# Mutating a minibinder against an actinomycete receiver domain

A lone cysteine, set in a helix beside a hydrophobic β-strand, marks the binding site on this target, a response regulator receiver domain-containing protein from Actinomycetes. The binder is a 94-residue miniprotein. All structures and binding changes described here are computational predictions, not experimental observations.

Target sequence: MTLRILLADDQELVRTGLRTLCEREGDSTVIAEAADGHQAVALARAHRPEVVLMDLRLPGMDGITATRRILAEARDAIAPADS

Starting binder: SKEEKVRRLMRRLLRGMIEEELKKNPGLTKEEAFEIVLENIFILPPGEDEGIPVIIFSDDPEIIEKAYREFFPSEEEAERAREYLREVFEEEYN

Folding the sequences together gives this model.
């Protein structure tokens, strides 16, 4: 299975270039794209990507806030319950 | 493993960003271009096997400084993140 990527950038041309770079070797797939911080958080919840590429300059909720939420939710999901 | 796949992705991203920097400044060595790129990209959390890693980037120094303050509570954690990227760089170019 390929690495499942969420890509967040508000500029379509930049996203197209990043998607091409990510998928070039066939071992990764951009499964969702976000154009703002709220979308990035919502899509991370919905799609559960294995990695997020976050351009921090996003309209609305900025990329720093979106990143903090994604990291916090991922951390809560992997709390040390597997001792 | 997911960590290996993320590391390969990071290697591709670094190579692309370094190549772009070398195009802008053809007199740079790869090492010099990497040091410039290193200022503009971070992986969070560095080196962990679990959770969802987030690769953050920007070309705006004010945004990068704010991200640095937000995500690295100590210089030790910041150095850890930079060291991960240095390891990836060395693997690509050694």
């Amino acid at each position: 299975m390929t690495l499942r990527i969420l890509l967040a950038d508000d500029q379509e041309l930049v996203r197209t270039g990043l998607r091409t770079l990510c998928e070039r070797e066939g071992d990764s797939t951009v499964i969702a794209e976000a154009a703002d911080g709220h979308q990035a958080v919502a899509l991370a919840r919905a799609h559960r990507p294995e990695v997020v590429l976050m351009d921090l300059r996003l309209p609305g909720m900025d990329g720093i806030t979106a990143t903090r939420r994604i990291l916090a939710e991922a951390r809560d999901a992997i709390a040390p319950a597997d001792s | 493993s997911k960590e290996e796949k993320v590391r390969r992705l990071m290697r591709r991203l670094l190579r692309g960003m370094i190549e772009e920097e070398l195009k802008k400044n053809p007199g740079l060595t790869k090492e010099e271009a990497f040091e410039i790129v290193l200022e503009n990209i971070f992986i969070l959390p560095p080196g962990e096997d679990e959770g969802i890693p987030v690769i953050i980037f920007s070309d705006d120094p004010e945004i990068i400084e704010k991200a640095y303050r937000e995500f690295f509570p100590s210089e030790e954690e910041a150095e850890r993140a930079r060291e991960y990227l240095r390891e990836v760089f060395e693997e690509e170019y050694n």

The binder pairs its second strand with the target strand around Val52 and Met54. Its first helix lies by target Cys22, Glu25 and Asp27, and its third by target Ile64 and Arg68. Each step is compared with the reference, the best design so far. All mutations, and all residues not labelled as the target's, belong to the binder.

## Step 1: valine 6 to tryptophan, isoleucine 55 to tyrosine, phenylalanine 57 to arginine

Following these mutations, the complex is predicted to be less stable. In the first helix, Trp6 trades target Leu3 for Val51, while on the strand Tyr55 loses target Val51. Arg57 forms a salt bridge with target Asp55, but gives up packing against target Leu18, Leu53 and Met54 and the backbone bond to target Leu56. The new charge pair seems poor compensation, and the starting design remains the reference.

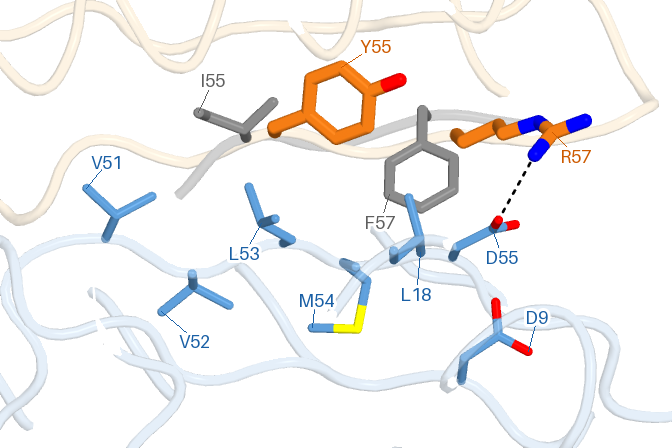
Phenylalanine 57 to arginine and isoleucine 55 to tyrosine near target Leu18, Leu53 and Asp55, with old side chains gray, new ones orange and target residues blue. The close-ups each come from a single predicted structure, whose polar contacts are dashed; a bond that most other predictions lack is treated as absent in the text.

## Step 2: proline 53 to valine, isoleucine 56 to leucine

The complex with this binder is likely tighter than with the reference. Val53 loses proline's contact with target Val51, but keeps the backbone bond to target Val52 and adds one to target Glu50. Proline has no amide hydrogen to donate, so replacing it plausibly extends the strand pairing. Leu56 meets target Met54, Leu56 and Thr67 as isoleucine did. Neither mutation is tested alone, and both enter the new reference.

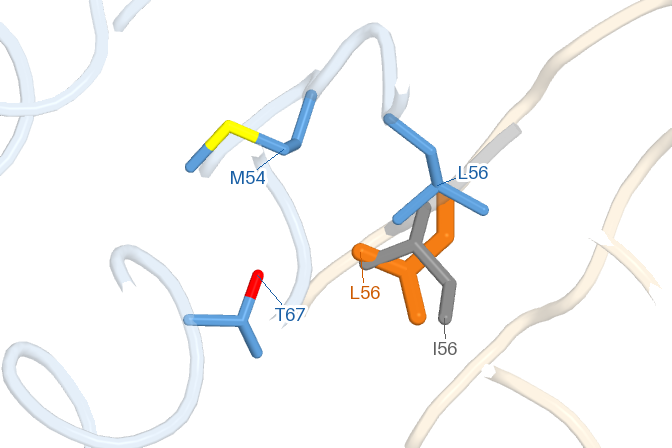
Isoleucine 56 to leucine beside target Met54, Leu56 and Thr67.

## Step 3: arginine 12 to tyrosine, glycine 51 to methionine, isoleucine 52 to histidine

The predicted effect on binding is unfavorable, and the mutations are dropped. In the loop before the strand, Met51 reaches target Arg48 and Ile78, and His52 exchanges target Ala74 for Arg48, Pro49 and Ile70. In the first helix, however, Tyr12 merely rests against target Glu25. Arginine formed salt bridges with target Glu25 and Asp27 and hydrogen bonds to the backbone of target Leu21 and Cys22, a loss that probably outweighs the loop's gains.

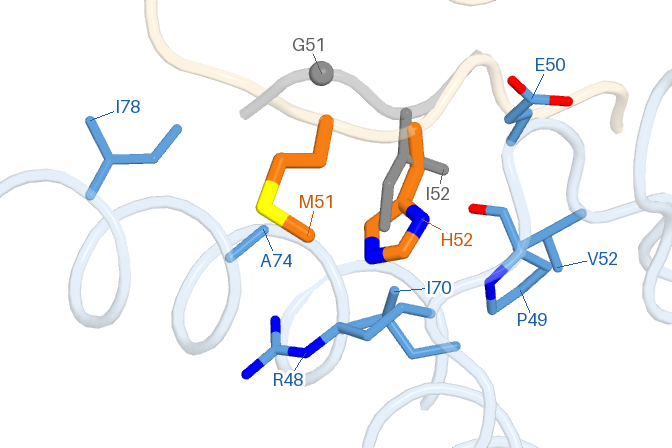
Isoleucine 52 to histidine and glycine 51 to methionine near target Arg48, Pro49, Ile70 and Ile78.

## Step 4: leucine 9 to alanine, aspartate 49 to serine, phenylalanine 71 to methionine

The model indicates that these mutations weaken the interface. Ala9 is too short to reach target Ile5 and Cys22, and Ser49, in the loop, shifts from target Arg75 to Leu71. In the third helix, Met71 keeps target Thr67 and Arg68 but loses Ile64. Thinner hydrophobic packing on both helices is a likely cause, and the reference stands.

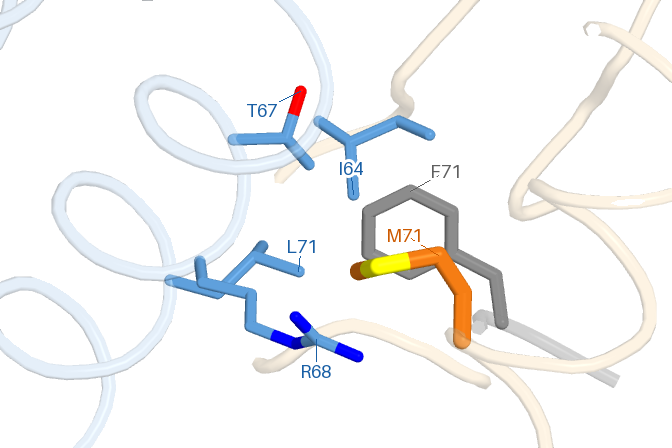
Phenylalanine 71 to methionine near target Ile64, Thr67, Arg68 and Leu71.

## Step 5: valine 54 to alanine, isoleucine 55 to valine, phenylalanine 71 to alanine

In a word, the prediction is worse. Val55 preserves its strand contacts, but Ala54 only grazes the surface that valine covered at target Val52, Thr67 and Leu71. Ala71 loses all steady contact with the target helix. The two alanines probably leave this face underfilled, and nothing is carried forward.

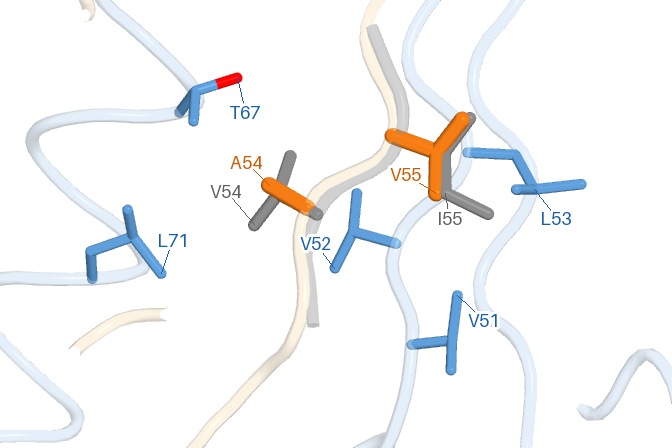
Isoleucine 55 to valine and valine 54 to alanine near target Val52, Leu53, Thr67 and Leu71.

## Step 6: arginine 7 to serine, isoleucine 55 to valine

This pair leaves predicted affinity about unchanged, and the reference is kept. Position 7, in the first helix, makes no lasting target contact with either residue. Val55, β-branched like isoleucine, retains the backbone bonds and the packing against target Leu53. Its tolerance here points to the alanines as the problem in step 5.

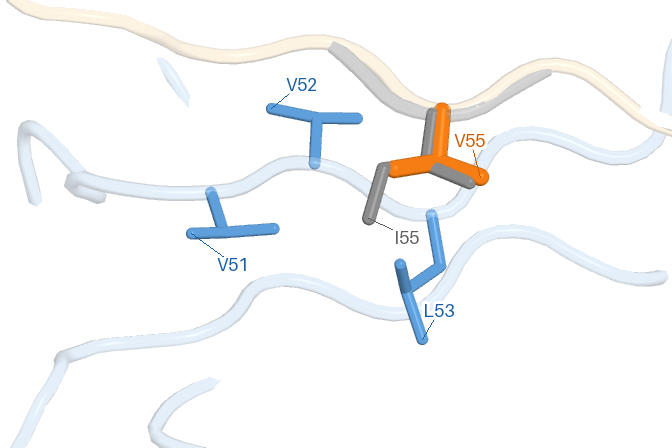
Isoleucine 55 to valine beside target Val51, Val52 and Leu53.

## Step 7: leucine 9 to tryptophan, glutamate 70 to leucine

With these mutations, the modelled complex is far less stable, and both are discarded. Trp9 adds contacts with target Leu3, Val51 and Ser28, but nearby Arg8 loses its salt bridge to target Asp27, and Leu13 leaves target Leu53. The bulky ring may displace the first helix. In the third, Leu70 replaces a salt bridge to target Arg68 with a backbone hydrogen bond.

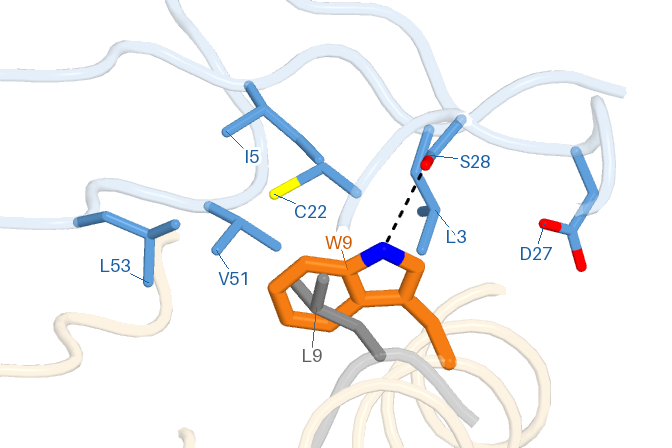
Leucine 9 to tryptophan among target Leu3, Ile5, Cys22, Ser28 and Val51.

## Step 8: arginine 12 to asparagine, valine 53 to tryptophan, leucine 56 to lysine

This binder likely forms a much looser complex than the reference, which stays in place. Asn12 is too short and uncharged to maintain arginine's polar network. Trp53 keeps its backbone bonds and adds target Val51. Lys56 hydrogen-bonds to target Gly63 and Thr67, but brings a charge into largely nonpolar surroundings, and neighboring Phe57 loses packing against target Leu18 and Met54. Positions 12 and 56 may both contribute.

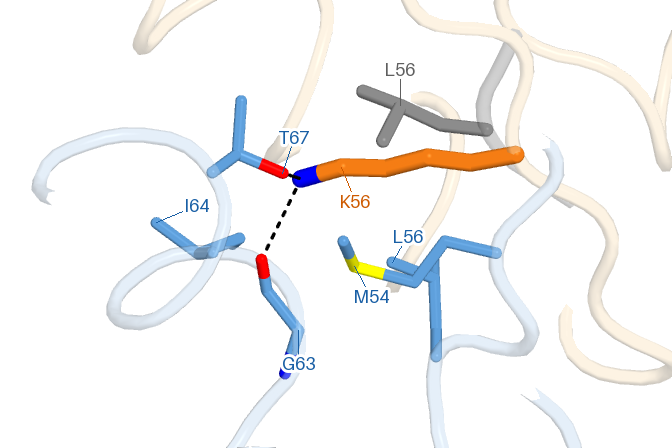
Leucine 56 to lysine near target Met54, Leu56, Gly63 and Thr67.

## Step 9: leucine 13 to tyrosine, leucine 56 to tryptophan, phenylalanine 57 to isoleucine

The computed effect on binding is strongly unfavorable. In the first helix, Tyr13 moves from target Leu53 to Leu18 and Leu21. Trp56 gains a hydrogen bond to target Thr67, but Val54, Ser58 and Lys66 each lose packing, suggesting crowding. Ile57 keeps its backbone bonds but none of phenylalanine's side-chain contacts. The set is not retained.

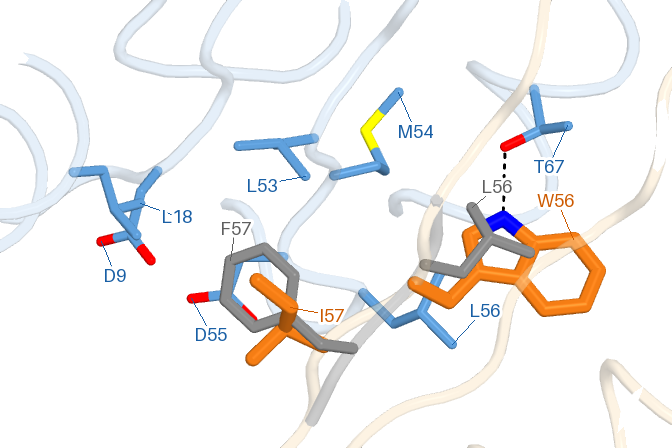
Phenylalanine 57 to isoleucine and leucine 56 to tryptophan near target Leu18, Leu53, Met54 and Thr67.

## Step 10: leucine 9 to isoleucine, arginine 12 to valine, leucine 44 to valine

According to the model, the interface weakens, so the reference holds. Ile9 still meets target Ile5 and Cys22, and position 44, on the first strand, remains marginal. Val12 touches target Leu21 but forfeits arginine's salt bridges and hydrogen bonds, making it the likeliest cause.

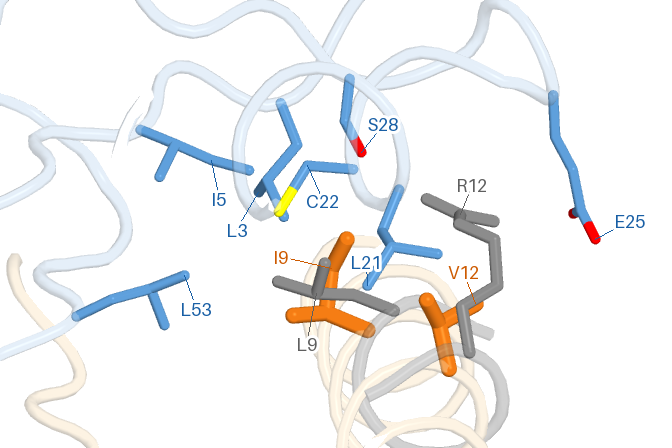
Leucine 9 to isoleucine and arginine 12 to valine near target Ile5, Leu21, Cys22 and Glu25.

## Step 11: arginine 12 to lysine, aspartate 49 to asparagine, isoleucine 63 to valine

The prediction is best summarized as neutral, and the reference is unchanged. Lys12 loses target Glu25, but keeps the salt bridge to target Asp27 and bonds to the backbone of target Cys22 and Arg24. A long, positive side chain therefore seems sufficient. Asn49 only brushes target Arg75, while Val63, in the third helix, preserves packing against target Leu56 and Arg57.

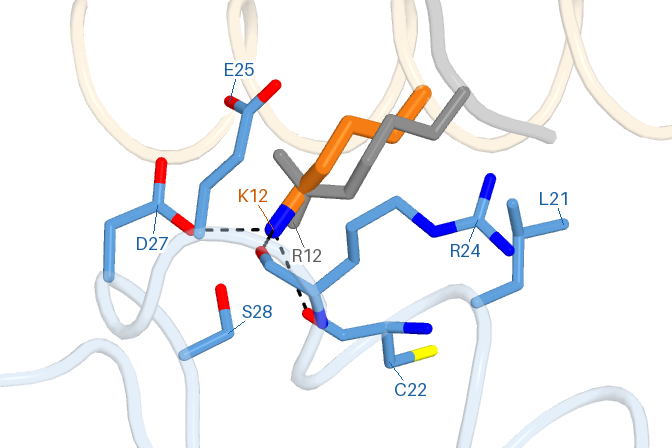
Arginine 12 to lysine near target Cys22, Arg24, Glu25 and Asp27.

## Step 12: leucine 14 to isoleucine, phenylalanine 57 to leucine, isoleucine 63 to glutamate

Together these mutations raise predicted affinity, and all three enter the new reference. Position 14, in the first helix, has no steady target contact before or after. Leu57 keeps its backbone bonds but packs against target Leu53 alone. Glu63 hardly touches target Leu56 and Arg57, which isoleucine packed against. Although Arg12 gains packing with target Leu21, the contacts do not explain the improvement.

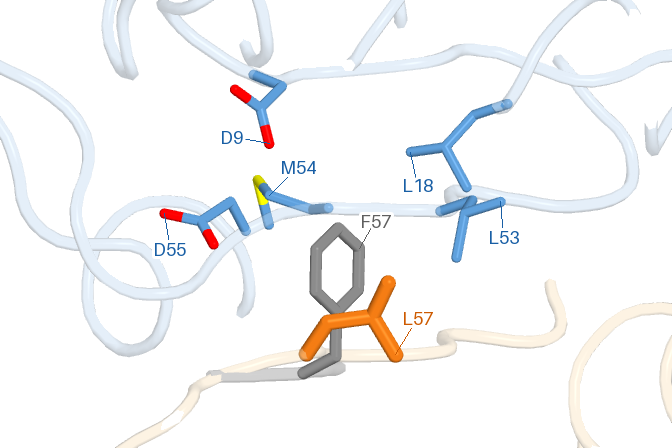
Phenylalanine 57 to leucine near target Leu18, Leu53, Met54 and Asp55.

## Step 13: arginine 8 to phenylalanine, arginine 12 to leucine, aspartate 59 to methionine

After these mutations, the complex is expected to be far less stable, and none is kept. Phe8 and Leu12 lie against target Glu25 but cannot pair with its charge or that of target Asp27. Met59, in the loop after the strand, loses the salt bridge to target Arg57. Hydrophobic side chains appear to be poor substitutes at these charged sites.

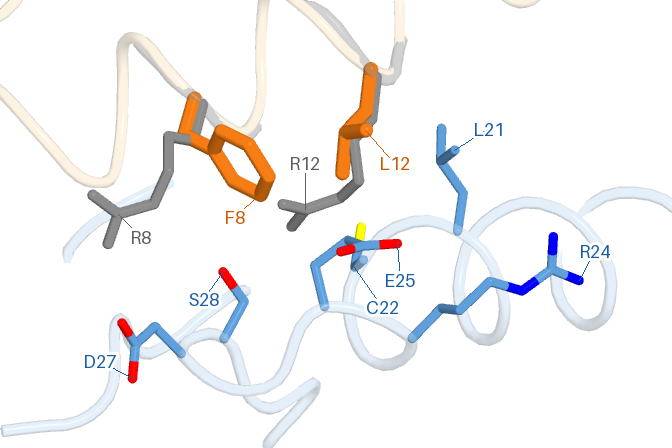
Arginine 12 to leucine and arginine 8 to phenylalanine near target Leu21, Glu25 and Asp27.

## Step 14: lysine 5 to glutamine, isoleucine 55 to valine

The resulting complex is likely no tighter or looser than with the reference, which is retained. In the first helix, Gln5 keeps lysine's contacts with target Met1 and Leu3 and adds a bond to the backbone of target Asp27, so charge seems dispensable here. Val55 again reproduces isoleucine's contacts.

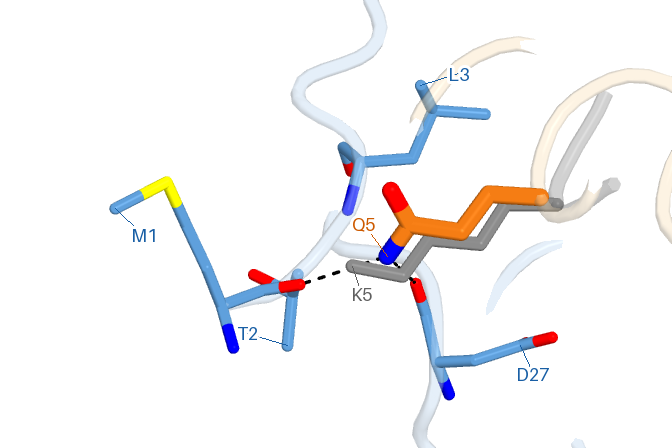
Lysine 5 to glutamine near target Met1, Leu3 and Asp27.

## Step 15: leucine 57 to isoleucine, glutamate 63 to arginine

For binding, the modelled effect is unfavorable, and the pair is set aside. As in step 9, Ile57 keeps the strand pairing but misses target Leu53, perhaps because it branches too close to the backbone. Arg63 packs against target Leu56, though its charge may be unwelcome near target Arg57.

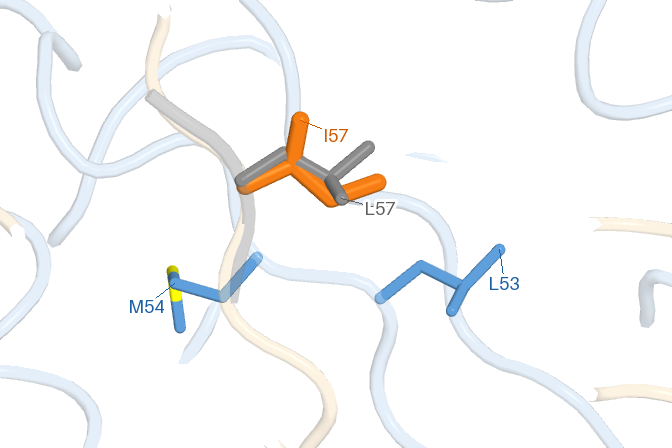
Leucine 57 to isoleucine beside target Leu53 and Met54.

## Step 16: valine 6 to alanine, isoleucine 55 to alanine

The model predicts a much weaker interface, leaving the reference in place. Ala6 scarcely reaches target Leu3. Ala55 retains its backbone bonds, but both it and Leu57 lose target Leu53. Strand pairing apparently needs hydrophobic packing alongside it.

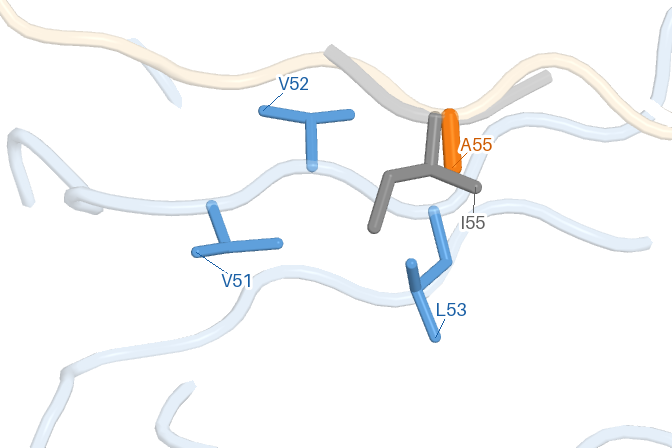
Isoleucine 55 to alanine beside target Val51, Val52 and Leu53.

## Step 17: arginine 8 to tyrosine, arginine 12 to alanine, glutamate 63 to serine

The computed verdict is much worse, and the mutations are dropped. Tyr8 rests against target Glu25, Ala12 just grazes target Leu21, and Ser63 touches target Leu56. As in step 13, the first helix loses its salt bridges to the acidic loop. The recurrence, this time with Asp59 intact, implicates the missing arginines.

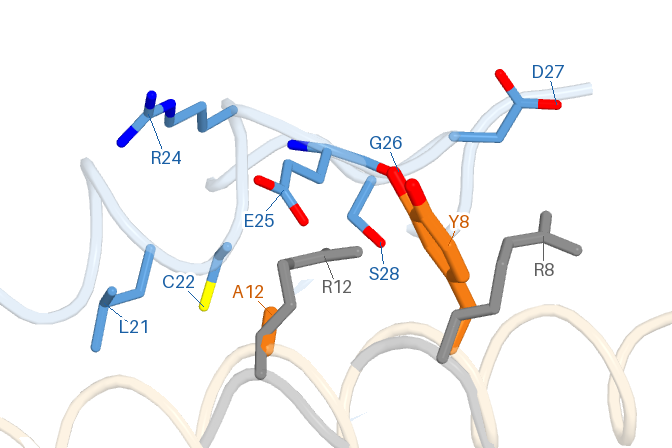
Arginine 12 to alanine and arginine 8 to tyrosine near target Leu21, Glu25 and Asp27.

## Step 18: leucine 13 to valine, glutamate 50 to aspartate

These mutations keep predicted affinity about the same and are not adopted. Leu13 only skims target Leu18, Leu21 and Leu53 in the reference, so valine gives up little. In the loop, either acidic residue at position 50 makes only faint contact with target Ile78.

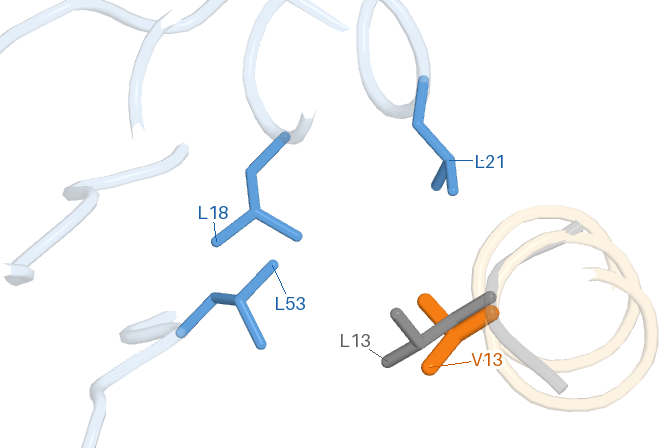
Leucine 13 to valine near target Leu18, Leu21 and Leu53.

## What the target asks of a binder

The best design is the reference from step 12, which differs from the start by Ile14, Val53, Leu56, Leu57 and Glu63. It is predicted to bind better than the starting binder, with a confidently modelled interface.

Final binder: SKEEKVRRLMRRLIRGMIEEELKKNPGLTKEEAFEIVLENIFILPPGEDEGIVVILLSDDPEEIEKAYREFFPSEEEAERAREYLREVFEEEYN

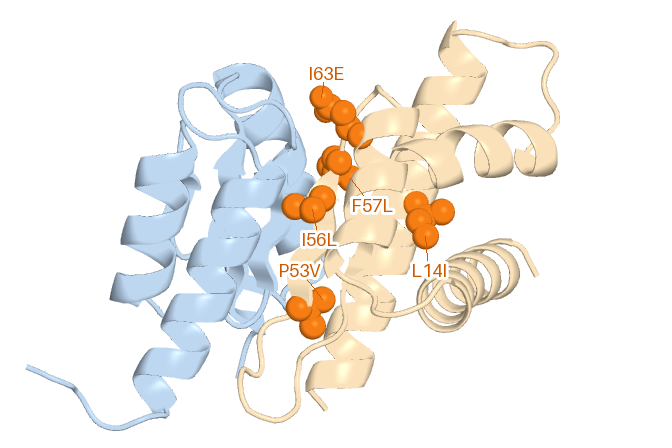
The final complex, with the target pale blue, the binder pale orange and side chains that differ from the start as orange spheres.

Because mutations come in groups, the preferences at single positions are inferences. The predictions favor a strand at positions 53 to 57 that pairs with the target backbone from Glu50 to Leu56. They favor a backbone hydrogen donor at 53, valine at 54, isoleucine or valine at 55, leucine at 56, and a side chain at 57 that reaches target Leu53, as leucine and phenylalanine do.

On the first helix, they favor positive charge facing target Glu25 and Asp27, with arginine at 8 and arginine or lysine at 12, beside the moderately sized Val6 and Leu9. On the other flank, the best design keeps Asp59 and Glu70 paired with target Arg57 and Arg68, and Phe71 against target Ile64.

The predictions argue against uncharged residues at 12, alanine at the packing positions, tryptophan at 6, 9 or 56, lysine at 56, and arginine or isoleucine at 57. New contacts repeatedly fail to improve predicted binding when they come at the expense of these salt bridges or this packing.